# Fitting a minibinder to a DUF2147 protein

How does a small protein grip a surface that mixes oily side chains with charged ones? Burying nonpolar groups is favorable, but a charge stripped of water needs a partner. A DUF2147 domain-containing protein from a Saprospiraceae bacterium poses this problem to our 64-residue minibinder.

Target: MRFHLLLCSCLLLQVALLQAQKHLEGPWEGVLIDQGREYKVELQLRKEGRRLTAQTYLYLSDTTVIAMEANGIWHDDRSLNLYENNWLPSEAGQAEPPLSRTYQLLYRRSFGDFFLEGWWQEQGKRYNDPQRRLGRIYLKPVLPTKA

Starting binder: MIEKVSETDNITVYKVNGRTVKVRGLAGAPFYNIFVYEPGSDDPQFESVEKSDLDEFLKDLEAQ

Predicted starting complex, target first:
């Protein structure tokens, strides 16, 4: 393997990473872990420069969802923070949130797939409150379906 | 022992009894995002801590 081929491969990888950042905006889906239980979660993400806006949807059941509006920041190290700041009451199926969350997510690429993974923490409780909720979250982009 | 290792505009790194503690602040946000790395680990514990609580958080971590 020649050194010039490795340099060309690094440059192509950088172009692919830049194009992957174009896909940061849009729908994401995955799991949120709270006290060892997995919940379905969806995230709609928009980016204006470094500022982020989002809607989070946490599914308590197939028919019951907590919907929140969030704001945040995209960081130079390919991470992001989101802070849920408004409950989005809507028509059927919406539930009042028992808490609001902050998120620290890492934007990563593996084997051509993109994902967001990281942590969530309950807002409004001190770090040393034994009742403060916290956990992990894992998201992948919602891909176009064939049908 | 709490030792400040580096500081940028939005990230301060401490060493606390061998743990690396990365503190990220955002302008206008009321809290820090804190990553705590055990020695030899690259998988941090994450905390969201009110900015006024940082000193207490570091002292609590030192006492562990």
């Amino acid at each position: 393997m020649r050194f010039h081929l490795l340099l060309c491969s690094c440059l192509l990888l950088q172009v692919a990473l830049l194009q992957a950042q174009k896909h940061l905006e849009g729908p994401w889906e995955g799991v949120l872990i709270d006290q060892g239980r997995e919940y379905k979660v969806e995230l709609q993400l928009r980016k204006e420069g470094r500022r982020l806006t989002a809607q989070t949807y946490l599914y308590l059941s197939d028919t019951t969802v907590i919907a929140m509006e969030a704001n945040g920041i995209w960081h130079d190290d390919r991470s992001l923070n989101l802070y849920e700041n408004n409950w989005l009451p809507s028509e059927a199926g919406q539930a009042e949130p028992p808490l609001s969350r902050t998120y620290q997510l890492l934007y990563r690429r593996s084997f051509g797939d993109f994902f967001l993974e990281g942590w969530w923490q309950e807002q409004g409780k001190r770090y040393n409150d034994p009742q403060r909720r916290l956990g992990r979250i894992y998201l992948k982009p919602v891909l176009p379906t064939k049908a | 022992m709490i030792e400040k290792v580096s500081e940028t505009d939005n990230i301060t790194v401490y060493k606390v009894n061998g743990r690396t503690v990365k503190v990220r602040g955002l302008a206008g946000a009321p809290f820090y995002n804190i990553f705590v790395y055990e020695p030899g680990s690259d998988d941090p514990q994450f905390e969201s801590v009110e900015k006024s609580d940082l000193d207490e958080f570091l002292k609590d971590l030192e006492a562990q």

Every structure and outcome here is computed, and none is confirmed by experiment. Each step edits the running best, initially the starting binder. Residues are the binder's unless assigned to the target.

## 1. Ala29→Lys/Asn33→Leu

If the binder carried these edits, would it bind more strongly? Yes, predicted binding improves, and both are kept. Asn33 only grazes target Asn81 and Gln104, whereas leucine settles against them, plausibly because it is easier to bury. Lys29 brushes target Tyr83 and the pose shifts, so neither edit can claim sole credit.

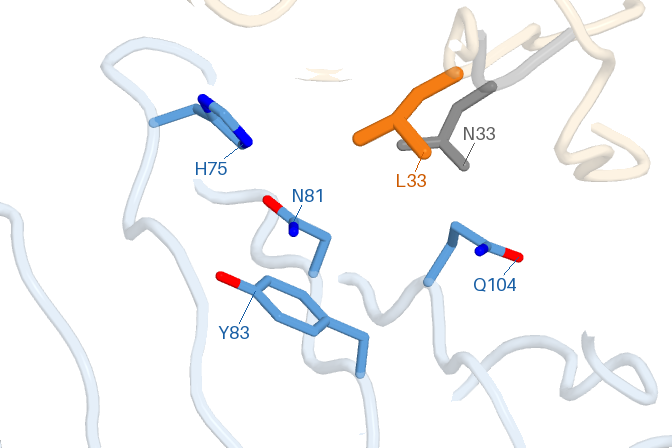
Asn33→Leu near target Asn81 and Gln104, with the old side chain gray, the new orange and the target's residues blue. Here and below, any dashes link polar atoms that lie close in one sampled model; only those that persist from model to model count as bonds in the text.

## 2. Leu26→Asp/Phe46→Met/Asp53→Glu

What do these edits do to binding? They greatly strengthen it in the prediction, giving a new running best. Strand residue 46 still lies against target Gln104, Leu106 and Trp119, but trades target Gly118 for Leu105; flexible methionine may fit better than a rigid ring. Asp26 and Glu53 change their contacts little, while Arg24 gains a salt bridge to target Asp76.

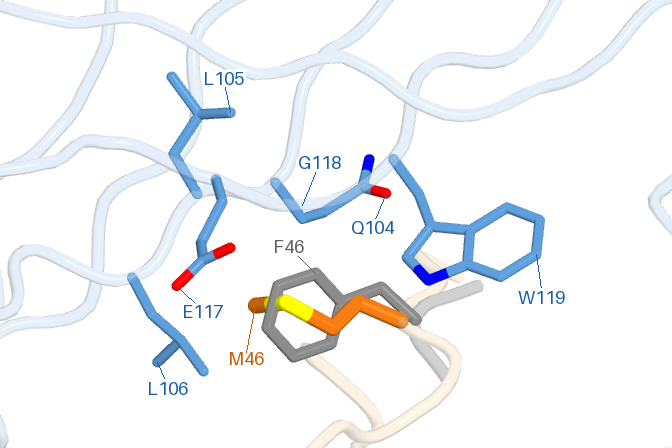
Phe46→Met among target Gln104, Leu105, Leu106 and Trp119.

## 3. Asp43→Trp/Val49→Leu/Glu50→Leu

Will the target be held less tightly now? Yes, far less tightly, the prediction says. Loop residue 43 exchanges its salt bridge with target Arg136 for packing against target Leu106, Arg108 and Glu117, perhaps a poor trade among charges. Position 49 still meets target Tyr127, and position 50 has no steady partner.

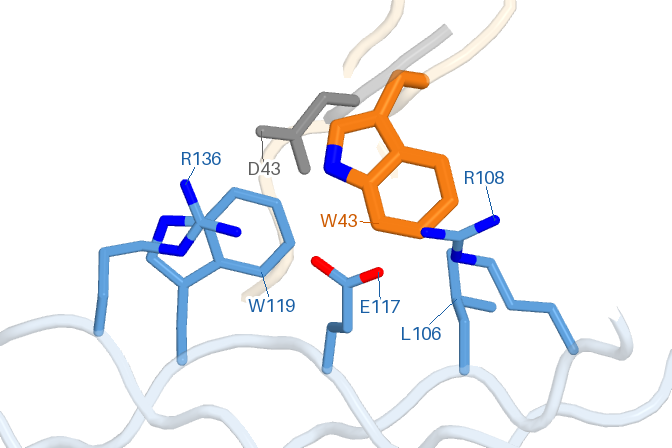
Asp43→Trp beside target Arg108, Glu117 and Arg136.

## 4. Lys29→Val/Asp42→Gln

Is binding lost with this pair? Yes, modelled binding declines sharply. Valine touches target Ile73 as lysine does, but residue 42 loses its backbone hydrogen bond with target Arg108. Nearby, Asp43 and Pro44 lose bonds to target Arg136 and Trp119, suggesting a disturbed loop.

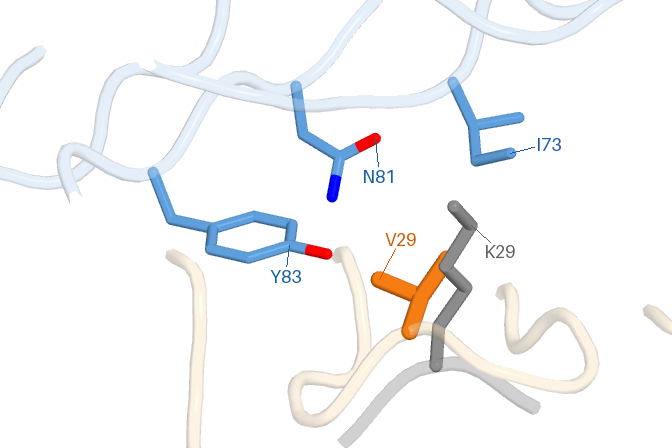
Lys29→Val near target Ile73, with the old binder laid onto the new pose.

## 5. Glu53→Gln/Glu56→Trp

Would these helix edits strengthen binding? No, it is predicted to weaken greatly. The original glutamates pair with target Arg126, and their replacements are neutral. Lost attraction is plausible, but the variant cannot be placed reliably.

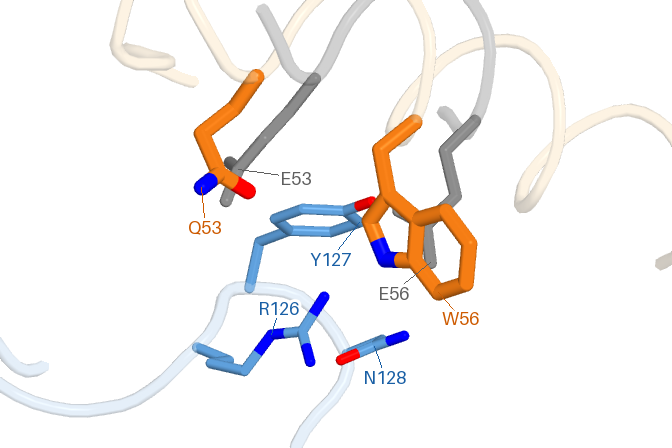
Glu53→Gln/Glu56→Trp beside target Arg126, Tyr127 and Asn128.

## 6. Gln45→Leu/Glu47→Gln

How does this pair affect binding? It weakens computed binding. Residue 45 rests on target Trp119 either way, while the salt bridge from residue 47 to target Arg132 becomes a hydrogen bond. Glutamine has nearly glutamate's shape, so the missing charge is the likelier cause.

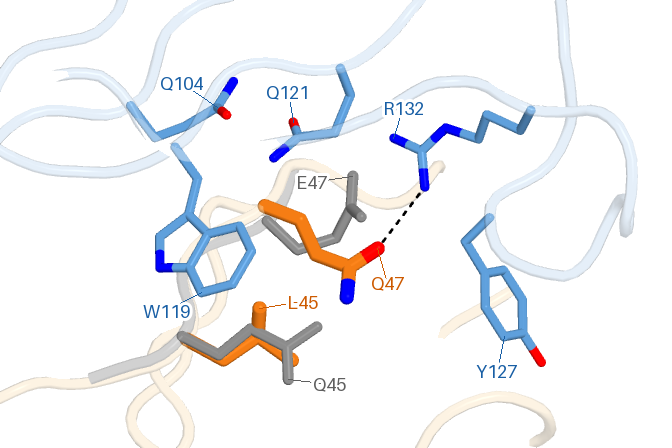
Gln45→Leu/Glu47→Gln near target Trp119, Gln121 and Arg132.

## 7. Leu33→Ala/Met46→Asn/Glu47→Lys

Will the grip loosen after these edits? Yes, the predicted grip is far looser. No trustworthy pose emerges, but smaller residues at 33 and 46 probably sacrifice packing around target Gln104, and Lys47 could repel target Arg132.

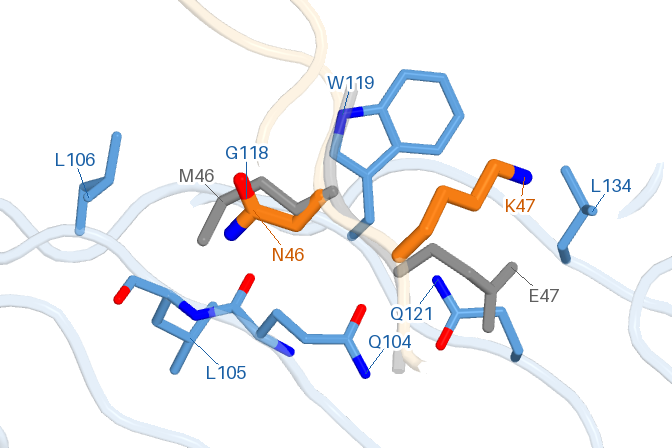
Met46→Asn/Glu47→Lys near target Gln104, Trp119 and Gln121, laid onto the earlier pose.

## 8. Arg24→His/Leu33→Pro/Ser48→Pro

Does binding suffer here? Yes, severely in the prediction. Histidine offers a hydrogen bond to target Asp77 in place of arginine's salt bridges with target Asp76 and Asp77. The prolines touch the target, but they lack a backbone NH and may strain their strands.

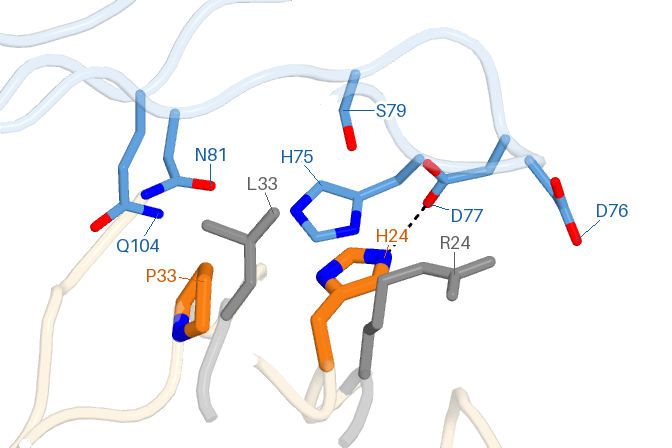
Arg24→His/Leu33→Pro near target Asp76, Asp77, Asn81 and Gln104.

## 9. Arg24→Tyr/Met46→Asn

Would a binder with this pair hold on more strongly? No, it is expected to bind more weakly. Tyr24 hydrogen-bonds to target Asp77 but forfeits arginine's salt bridges, and Asn46 leaves target Gln104, Leu105 and Leu106. The pose shifts, and a new salt bridge from Asp26 to target Arg51 may partly compensate.

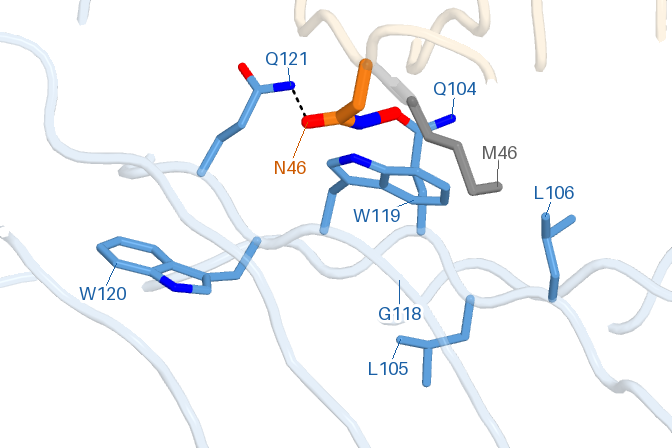
Met46→Asn among target Gln104, Leu106, Trp119 and Gln121.

## 10. Phe31→Trp/Phe35→Met/Val49→Leu

What happens to binding with this trio? Modelled binding strengthens, and the variant becomes the running best. Trp31 reaches target Tyr83, where phenylalanine has no lasting contact. Met35 keeps target Leu106 but leaves target Ser79, and Leu49 stays on target Tyr127. Leu49 also appears in step 3, so the accompanying edits seem to matter.

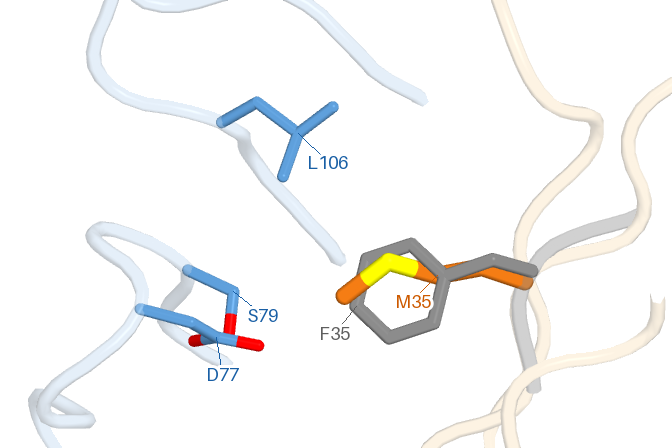
Phe35→Met beside target Asp77, Ser79 and Leu106.

## 11. Lys29→Ala/Met46→Phe

Will restoring these starting residues slacken the hold? Yes, the computed hold is much weaker. Ala29 loses target Ile73, and Phe46 loses target Leu105 and the backbone hydrogen bond to target Gln121. With step 2, this suggests methionine suits position 46, although neither step isolates it.

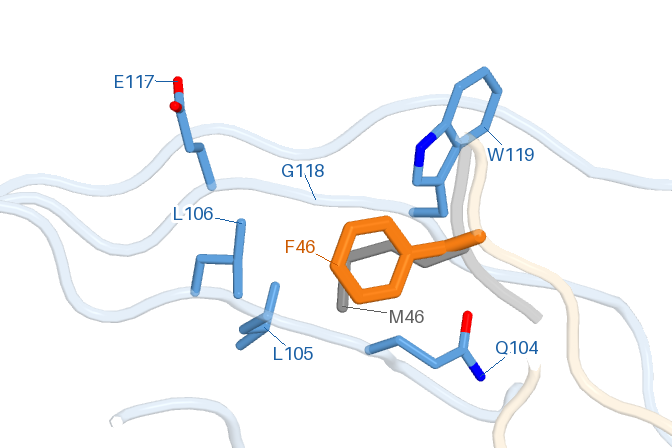
Met46→Phe among target Gln104, Leu105, Leu106 and Trp119.

## 12. Asp42→Glu/Met46→Val/Glu56→Val

Do these edits cost binding? Yes, predicted binding falls steeply, and the pose is uncertain. Short, branched valine may not fill methionine's place by target Leu106 and Trp119, and Val56 cannot form a salt bridge with target Arg126.

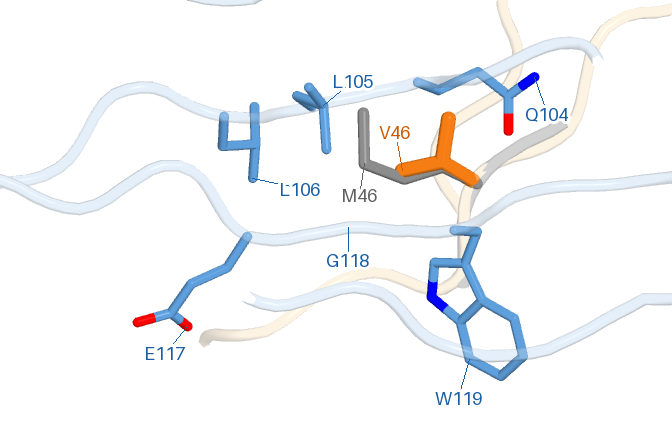
Met46→Val near target Leu106 and Trp119, laid onto the earlier pose.

## 13. Met46→Asn/Glu47→Phe

If both neighbors changed, would binding improve? No, it is predicted to be far weaker. Without a dependable pose we can only infer why: a polar group replaces the chain lying on target Leu106, and a nonpolar ring replaces the partner of target Arg132.

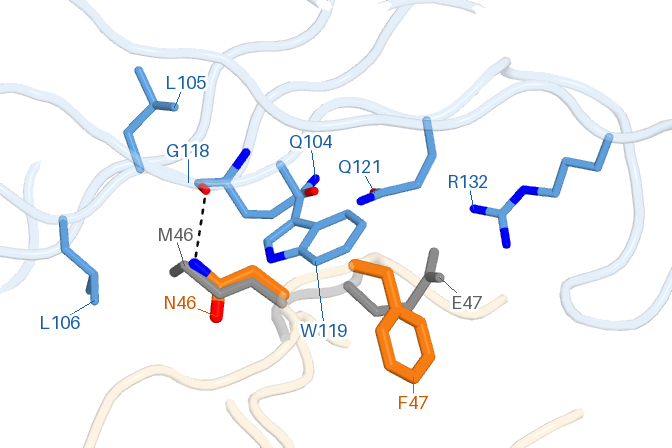
Met46→Asn/Glu47→Phe near target Leu106, Trp119 and Arg132.

## 14. Trp31→Phe/Phe57→Leu

What does this pair do to binding? It strengthens predicted binding, and both edits carry forward. Phe31 gives up target Tyr83, while helix residue 57 stays against target Tyr127 without its backbone hydrogen bond. These losses do not explain the gain, which may come from new backbone hydrogen bonds joining Asp26 and Ala27 to target Arg50 and Asn81.

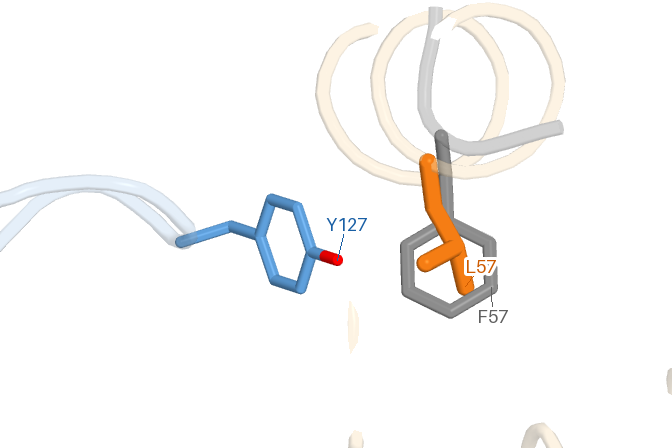
Phe57→Leu beside target Tyr127.

## 15. Arg24→Lys/Glu56→Tyr/Asp60→Trp

Will the target be bound less tightly after these? Yes, much less tightly, as modelled. Lys24 pairs with target Asp77 but misses target His75 and Asp76. Tyr56 loses the salt bridge to target Arg126, although Glu53 regains its own. The new packing of Trp60 against target Tyr127 and Asn128 apparently cannot compensate.

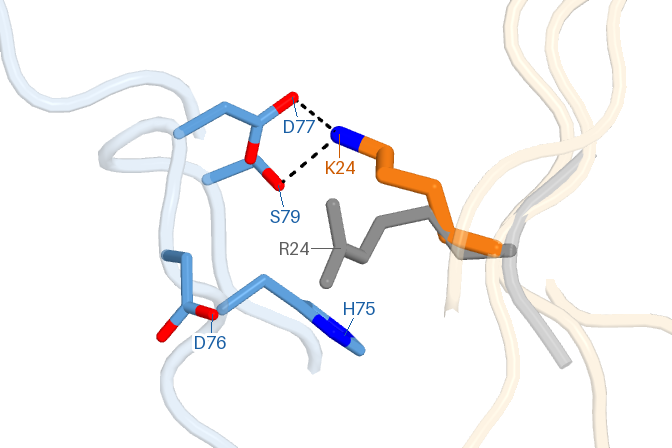
Arg24→Lys near target His75, Asp76, Asp77 and Ser79.

## 16. Ala27→Tyr/Met35→Asn/Pro44→Tyr

Is binding lost with this trio? Yes, computed binding drops heavily. Polar Asn35 no longer meets target Leu106, and loop residues 27 and 44 lose backbone hydrogen bonds to target Asn81 and Trp119. The bulky tyrosines may displace their loops.

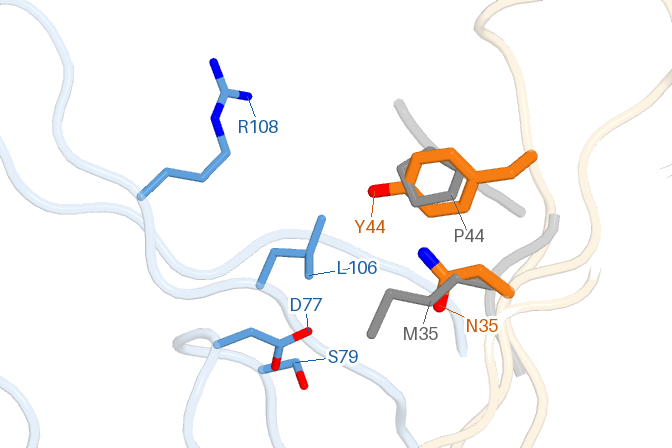
Met35→Asn/Pro44→Tyr near target Ser79, Leu106 and Arg108.

## 17. Lys22→Arg/Glu47→Leu/Glu53→Val

Would these edits make binding stronger? No, it is expected to weaken greatly, and no reliable pose is found. Arg22 keeps the charge that suits target Asp77, but Leu47 cannot pair with target Arg132, and Val53 may miss glutamate's contacts with target Tyr127.

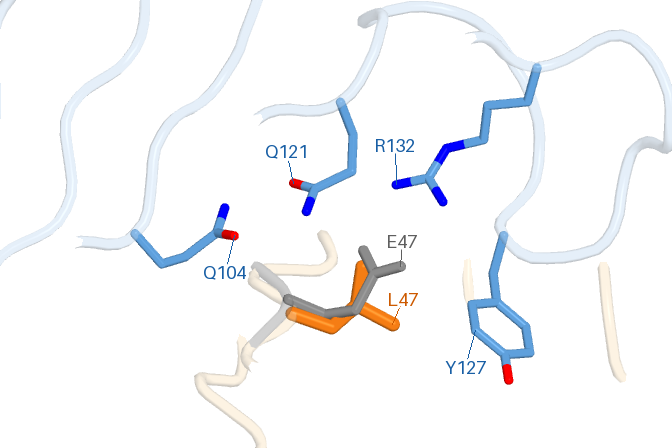
Glu47→Leu near target Gln121 and Arg132, laid onto the earlier pose.

## What does this target want?

The overall best comes from step 14 and is predicted to bind far better than the start: MIEKVSETDNITVYKVNGRTVKVRGDAGKPFYLIMVYEPGSDDPQMESLEKSELDELLKDLEAQ

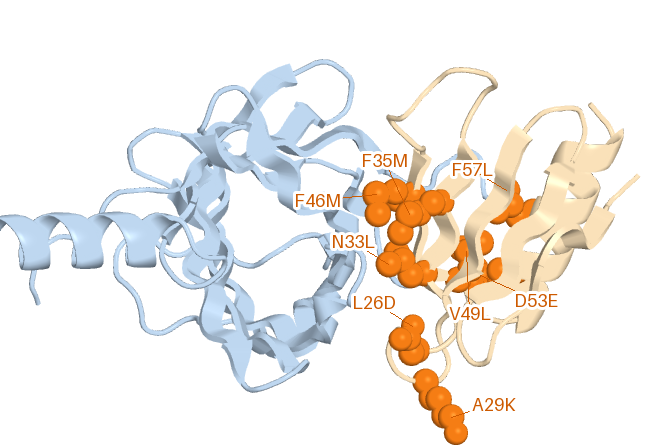
The final complex, with the target pale blue, the binder pale orange and side chains differing from the start as orange spheres.

Because the edits come in groups, preferences at single positions remain inferences. The predictions favor a flexible nonpolar center: Met46 against target Gln104, Leu106 and Trp119, supported by Leu33 and Met35, with Leu49 and Leu57 on target Tyr127.

Around it they favor complementary charges: Lys22 and Arg24 at the target's Asp76–Asp77 patch, Glu47 at target Arg132, Glu56 at target Arg126, and Asp26 and Asp43 at target Arg50 and Arg136. They disfavor removing those charges, replacing Arg24 even with lysine, putting a short or aromatic residue at 46, adding proline to strands, and crowding loop positions 27, 43 and 44 with large rings.